The target is a trafficking protein particle complex subunit from Mesangiospermae.

Target sequence: MASTACFIIVSRNDIPIYEAEVGSAVKEEAAHQHQFILHAALDIVQDLAWTTSAMFLKAVDRFNDLVVSVYVTAGHTRLMLLHDSRNEDGIKSFFQEVHELYIKILLNPLYLPGSRITSSHFDTKVRALARKYL

Starting sequence of the 84-residue minibinder: MSLEEVARELRKFRFIDAYTYLNYVILEASDEDPERGIRLAESMKDFFLKYILRKVGKKDYAEVRRLAEKFVELLVEEIRRRNQ

The predicted pose of the binder on its target:
């Protein structure tokens, strides 16, 4: 079971559109460190995306016992997770199910692609998926 | 040397997005409380140096350290200047 899980969704234009600390409670300073690591990983993901067609990137960066895992959609939206989980299959399932939730948001004609995701329903479901799989 | 010039030099180490985020967060915190902004900048400097120096080659250590330290120094000076 992961004690650290910080999840973000980043648009193709590198704008964060969703953020959640879904692991154990963290102090403000640790939350900023988590975001720094995740944002630093975006440069690495961009480099890797030019060399591979794989959607799931198990470990694009590591810092201490933390790993950044990434799922890149066909539209170049990045689902990114900073975690200490040892359950690779769980991480894949988490990304796949969150991706399906995100697709449902994109199908809503009132949602402007690239804008922030403010749905409390989406947030509740993402947090439930994190508890289930991470 | 300005914050913009330091940021431009740091671009060659491919961490510009992380520096942009850090700059934004520190300035946002300083709007609430300048002392909190300064403490955050200094705390994140230690973390930033620990993180970025692991990612660059040894030949770049001195330059990266200098730029990172200068970035934080200029940011602290800007916070203090804004709150005179």
């Amino acid at each position: 079971m992961a004690s650290t899980a910080c999840f973000i969704i980043v648009s193709r234009n590198d704008i964060p559109i969703y953020e959640a600390e879904v692991g154990s409670a963290v102090k403000e300073e640790a939350a900023h460190q988590h975001q720094f690591i995740l944002h630093a990983a975006l440069d690495i993901v961009q480099d890797l995306a030019w060399t591979t067609s794989a959607m799931f990137l198990k470990a694009v960066d590591r810092f201490n016992d933390l790993v950044v895992s990434v799922y890149v959609t066909a539209g170049h939206t990045r689902l990114m997770l900073l975690h200490d989980s040892r359950n690779e299959d769980g991480i894949k399932s988490f990304f796949q199910e969150v991706h399906e939730l995100y697709i449902k948001i994109l199908l809503n004609p009132l949602y402007l692609p690239g804008s922030r995701i403010t749905s409390s329903h989406f947030d509740t479901k993402v947090r439930a998926l994190a508890r289930k799989y991470l | 040397m300005s914050l913009e010039e330091v940021a431009r030099e740091l671009r060659k180490f491919r961490f510009i997005d992380a520096y942009t985020y850090l700059n934004y967060v520190i300035l946002e915190a300083s709007d609430e409380d300048p002392e909190r902004g300064i403490r955050l900048a200094e705390s994140m400097k230690d973390f930033f140096l620990k993180y970025i120096l692991r990612k660059v080659g040894k030949k770049d250590y001195a330059e990266v350290r200098r730029l990172a330290e200068k970035f934080v120094e200029l940011l602290v000076e800007e916070i203090r200047r804004r709150n005179q």

All structures and binding outcomes here are computed predictions, and none comes from an experiment.

The first variant changes F to S at position 47, in the binder's third helix. The starting design has no reliable placement on the target, so the contacts of F47 are unknown. For this variant, predicted binding deteriorates. It cannot be placed reliably either, but a small polar serine may give up packing that the ring supplies.

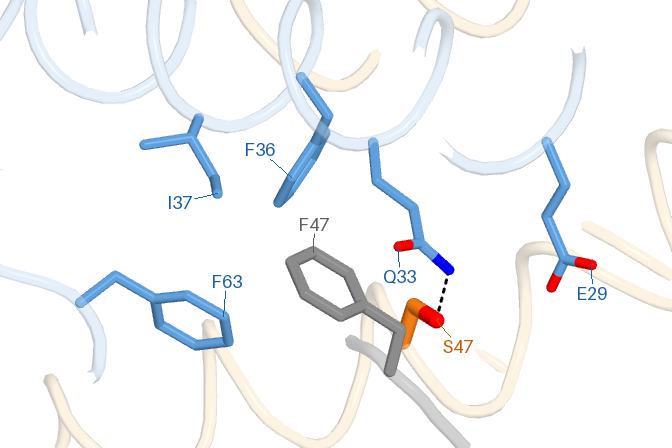
F to S at position 47, with the old side chain in gray, the new one in orange and target E29, Q33, F36, I37 and F63 in blue. The close-ups each come from a single predicted structure, whose polar contacts are dashed; some don't hold up in repeat predictions, and the text doesn't count them.

The same phenylalanine, its partners still unknown, is next changed from F to H at position 47. Carrying histidine, the binder is expected to bind more weakly than the parent sequence, the best design so far. No dependable binding mode emerges, though the two results suggest that this position prefers a large, mostly nonpolar side chain.

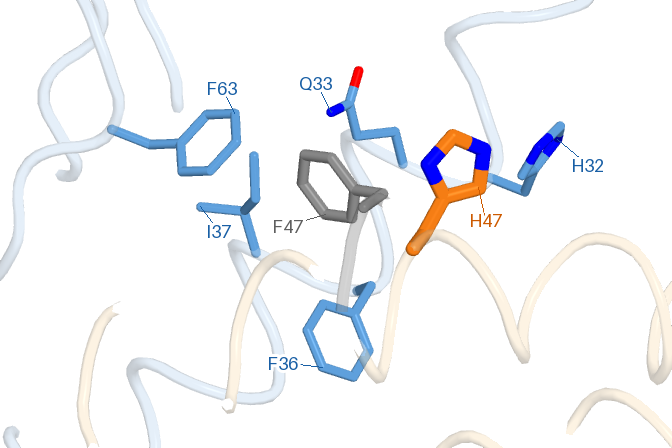
F to H at position 47, with target H32, Q33, F36, I37 and F63.

Also in the third helix, P to A at position 34 replaces a residue with no assignable contacts. This variant is predicted to be no different from the parent sequence in binding. Its placement remains uncertain, so no contacts explain the result.

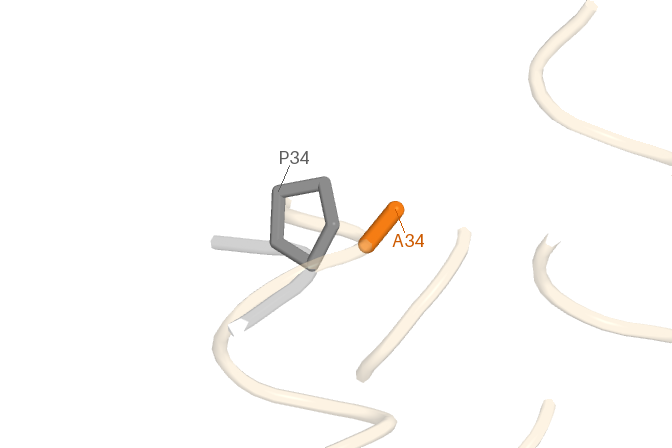
P to A at position 34, with no target residue near enough to draw.

The mutation L to I at position 40 alters another third-helix residue whose partners are undefined. Introduced into the binder, it leaves predicted affinity about the same. The binding mode is still unresolved, and the two side chains may simply be too alike to matter.

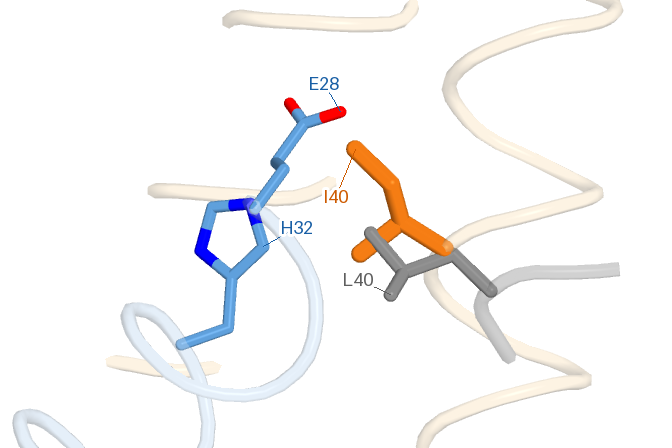
L to I at position 40, with target E28 and H32.

In the second helix, D to Y at position 17 replaces an aspartate with no established contacts. For this variant, predicted binding improves, and it becomes the parent sequence. The binder now takes a well-defined position. Its Y17 hydrogen bonds to target D14 and Q46 and lies against both, as well as H39, L42 and D43, while a backbone hydrogen bond links it to target D43. An aspartate is probably repelled by this acidic patch, whereas tyrosine offers a ring for packing and a hydroxyl for hydrogen bonding.

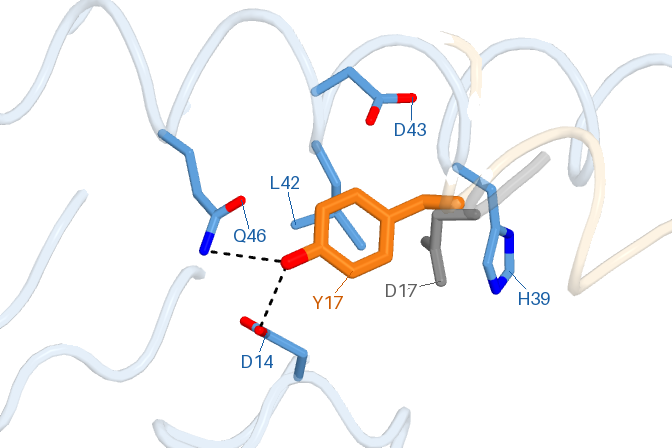
D to Y at position 17, with target D14, H39, L42, D43 and Q46.

Two third-helix mutations come together, S to E at position 43 and R to E at position 54. In the parent sequence, S43 hydrogen bonds to target E29, and R54 rests against target F63. Carrying both, the binder is predicted to bind far more strongly, and the pair is kept.

Binder E43 makes no lasting target contact, while E54 stays against F63 and hydrogen bonds to the backbone of target N64. Binder K55 gains a hydrogen bond to the backbone of target R62. Meanwhile, binder R36 loses its salt bridge to target E28, and binder M44 leaves target Q33. The new backbone bonds may outweigh these losses, but neither mutation can be credited alone.

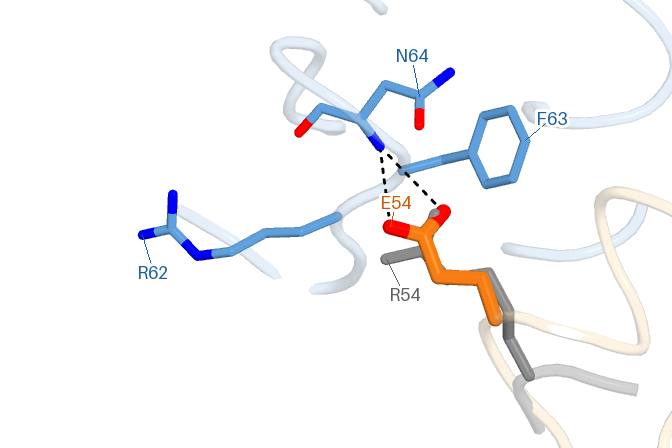
R to E at position 54, with target R62, F63 and N64.

The mutation A to M at position 18 enlarges a second-helix residue that sits against target F36 and A40. This variant is predicted to be a far weaker binder than the parent sequence. Methionine touches the same two residues and finds no new partner, so it probably crowds a space suited to a methyl group.

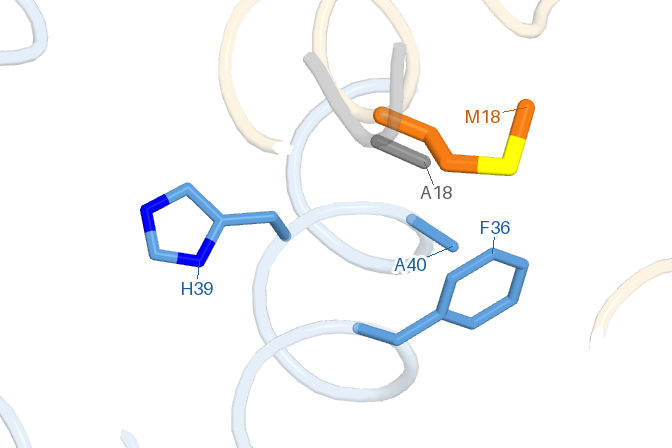
A to M at position 18, with target F36, H39 and A40.

Nearby, I to K at position 16 changes a residue joined to target D43 by a backbone hydrogen bond. Introduced into the binder, lysine improves predicted affinity and is carried forward. The backbone bond persists, binder R36 regains its salt bridge to target E28, and binder E43 comes close to the like-charged target E29. The local contacts do not explain the gain, although a positive charge may suit this acidic surface.

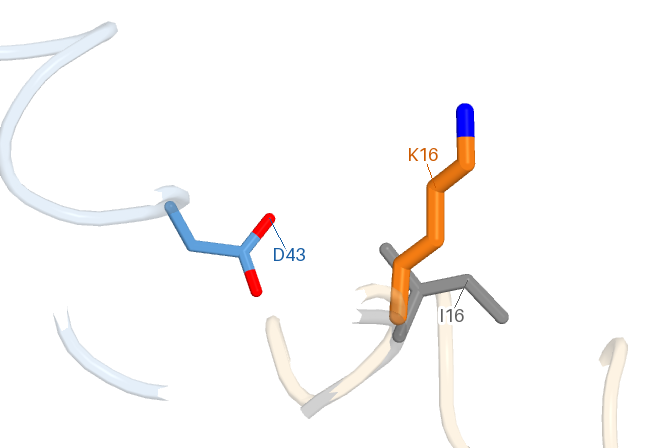
I to K at position 16, with target D43.

The next variant combines F to M at position 47 with K to Q at position 50. Binder F47 packs against target Q33, F36, I37 and F63, while K50, a helical turn away, only grazes F63. For this variant, predicted binding persists essentially unchanged, and the parent sequence stays. M47 reaches only target Q33 and F36, and Q50 settles against F63. Binder Y17, R36 and E43 part from target H39, E28 and E29, respectively. Methionine seems to retain enough nonpolar bulk, perhaps helped by Q50.

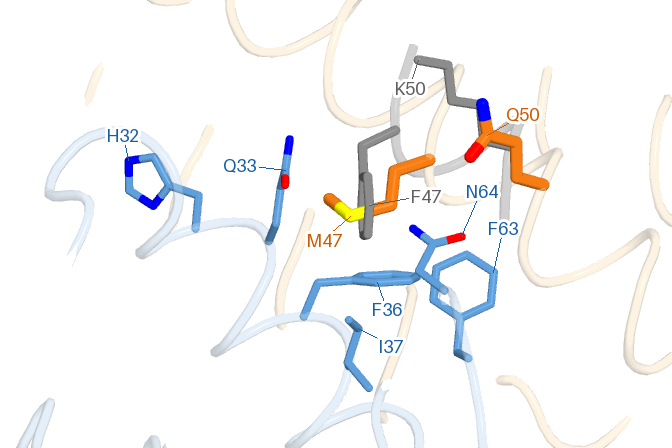
F to M at position 47 and K to Q at position 50, with target H32, Q33, F36, I37, F63 and N64.

In the second helix, V to Q at position 25 replaces a valine that just brushes target H32. Carrying glutamine, the binder is expected to bind much as the parent sequence does. Q25 packs against H32 and binder M44 meets target Q33, but binder Y21 loses contact with target F36. These shifts may offset one another.

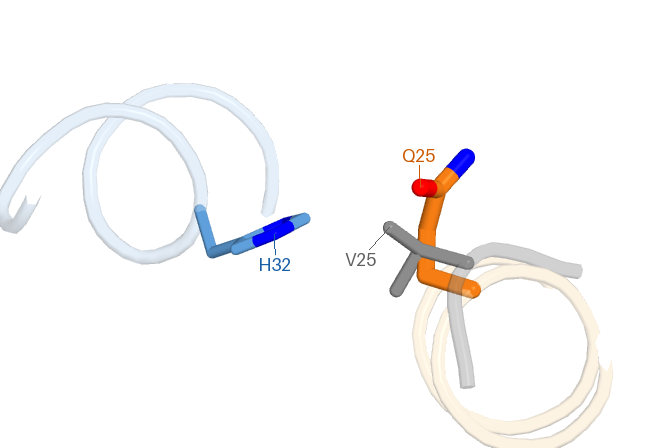
V to Q at position 25, with target H32.

Now K to Q at position 50 is made alone, replacing the lysine that skims target F63. This variant is predicted to be no different from the parent sequence in binding. Q50 makes fuller contact with F63, while binder R36 and E43 again part from target E28 and E29. Extra packing here apparently adds little.

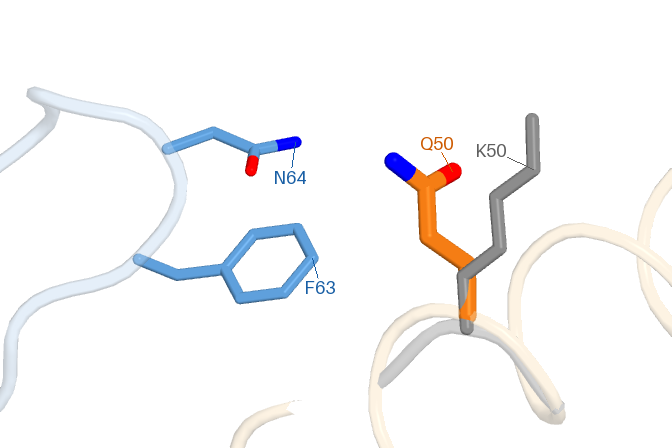
K to Q at position 50, with target F63 and N64.

The mutation F to Y at position 47 adds a hydroxyl to the ring that lies against target Q33, F36, I37 and F63. Introduced into the binder, it conserves predicted affinity. Y47 keeps those partners and hydrogen bonds to target N64, while binder Y17, R36 and E43 lose touch with target H39, E28 and E29, respectively. The preserved packing probably matters more than the added bond.

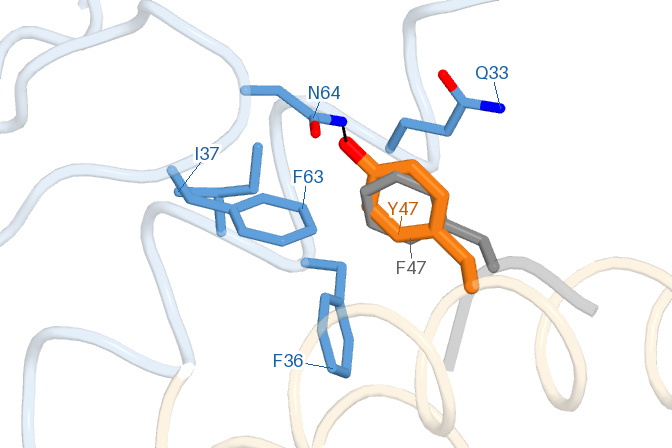
F to Y at position 47, with target Q33, F36, I37, F63 and N64.

With K to F at position 16, a ring replaces the lysine whose only contact is the backbone hydrogen bond to target D43. For this variant, predicted binding holds steady. That bond remains, while binder R36 and E43 separate from target E28 and E29. Positive charge is therefore unlikely to be the whole reason lysine outperforms isoleucine. Both lysine and phenylalanine lack isoleucine's branch next to the backbone, which may ease the local helix geometry.

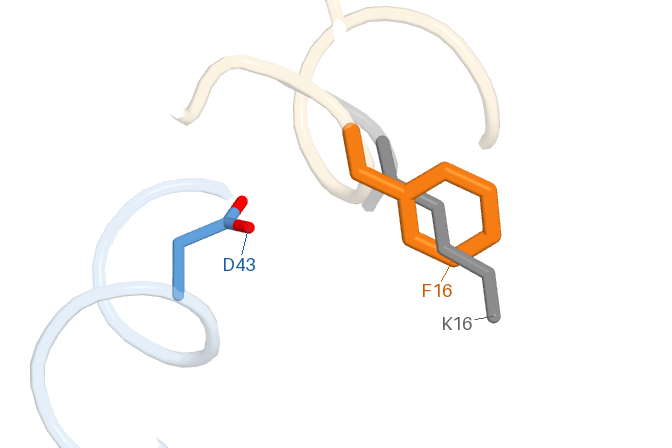
K to F at position 16, with target D43.

In the loop before the second helix, R to D at position 14 replaces an arginine that lies against target D43 and forms a salt bridge with target D47. Carrying aspartate, the binder is predicted to bind far more weakly than the parent sequence. The bridge is gone, and the new side chain scarcely reaches D43. Elsewhere, binder M44 meets target Q33, while binder Y21 and E43 leave target F36 and E29. The likely cause is charge reversal beside two target aspartates, which turns attraction into repulsion.

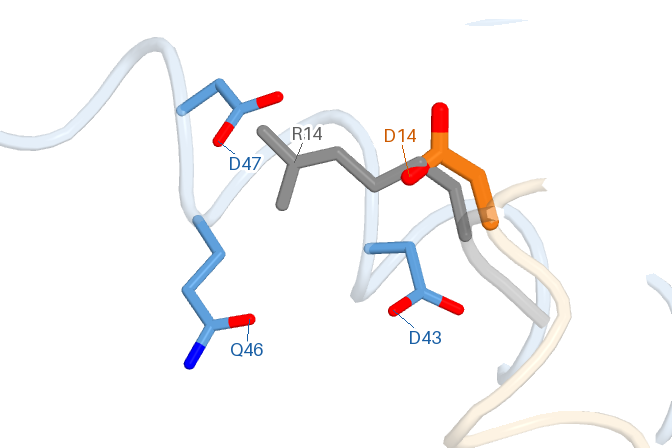
R to D at position 14, with target D43, Q46 and D47.

Another variant pairs L to F at position 22 with K to Q at position 50. Binder L22, in the second helix, contacts target F36, and K50 lightly touches target F63. This variant is predicted to be a far weaker binder than the parent sequence. F22 still meets F36, and Q50 packs against F63 and hydrogen bonds to target N64, so the contacts show no obvious defect. Because Q50 alone is neutral, suspicion falls on F22, whose rigid ring may fit poorly beside F36.

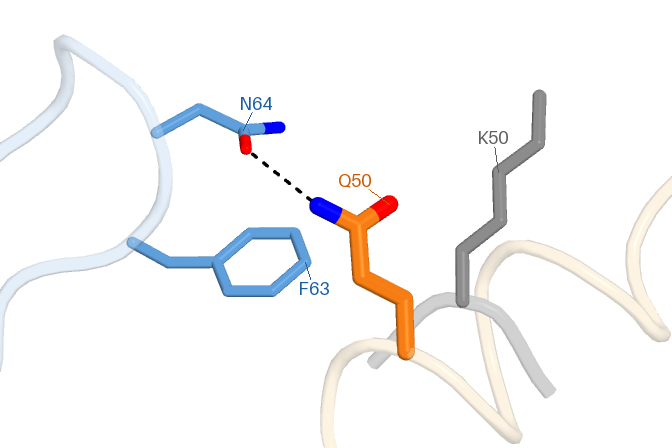
K to Q at position 50 in the double variant, with target F63 and N64.

The mutation V to A at position 25 shortens the side chain that brushes target H32. Introduced into the binder, it leaves computed affinity about the same. A25 also makes only glancing contact, binder Y21 trades packing with target F36 for H32, and binder E43 and M44 settle against target E29 and Q33. Since alanine and glutamine both serve, this position is probably peripheral.

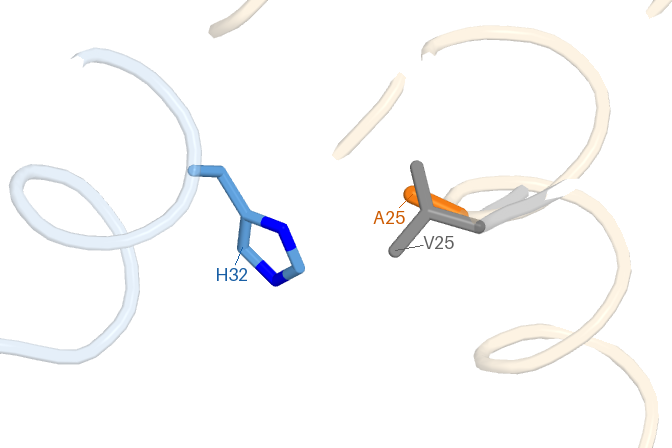
V to A at position 25, with target H32.

The mutation A to M at position 18 is now made in the parent sequence containing K16, where alanine still sits against target F36 and A40. For this variant, predicted binding deteriorates sharply. M18 keeps both partners, and binder Y21 loses contact with F36. Crowding is again the likely reason.

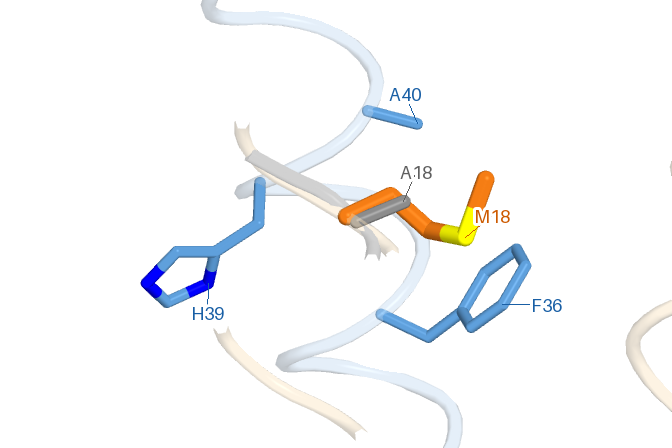
A to M at position 18 in the binder containing K16, with target F36, H39 and A40.

The best design carries I to K at position 16, D to Y at position 17, S to E at position 43 and R to E at position 54. It has a confidently modelled interface and is predicted to bind far better than the starting design.

Final sequence: MSLEEVARELRKFRFKYAYTYLNYVILEASDEDPERGIRLAEEMKDFFLKYILEKVGKKDYAEVRRLAEKFVELLVEEIRRRNQ

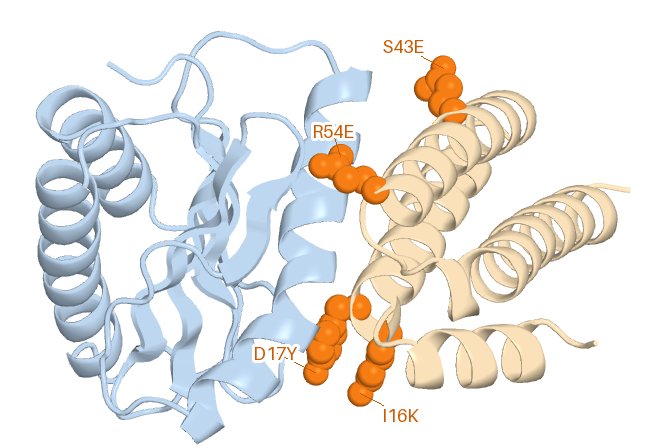
The final complex, with the target in pale blue, the binder in pale orange and the side chains that differ from the start as orange spheres.

The predictions favor a binder that complements both an acidic patch and a nonpolar surface on this target. At the acidic patch, they favor arginine at binder position 14 to pair with target D47, and tyrosine at position 17 to pack and hydrogen bond with target D14 and Q46. Aspartate is best avoided at both. Binder position 16 makes a backbone hydrogen bond, and lysine or phenylalanine serves better there than isoleucine.

The nonpolar surface centers on target F36, which is surrounded by binder A18, Y21, L22, M44, F47, F48 and Y51. Here the predictions favor a small alanine over methionine at position 18, and probably leucine over phenylalanine at 22. Position 47 calls for a large, mostly nonpolar side chain: phenylalanine, tyrosine and methionine (tested alongside Q50) all serve, whereas serine and histidine fare worse in the starting design.

Binder E43 and E54 are favored as a pair, with E54 and its neighbors Y51 and K55 engaging the target strand from D61 to F63. Binder positions 25 and 50 tolerate the single mutations tried, and the salt bridge from binder R36 to target E28 can be lost at little predicted cost.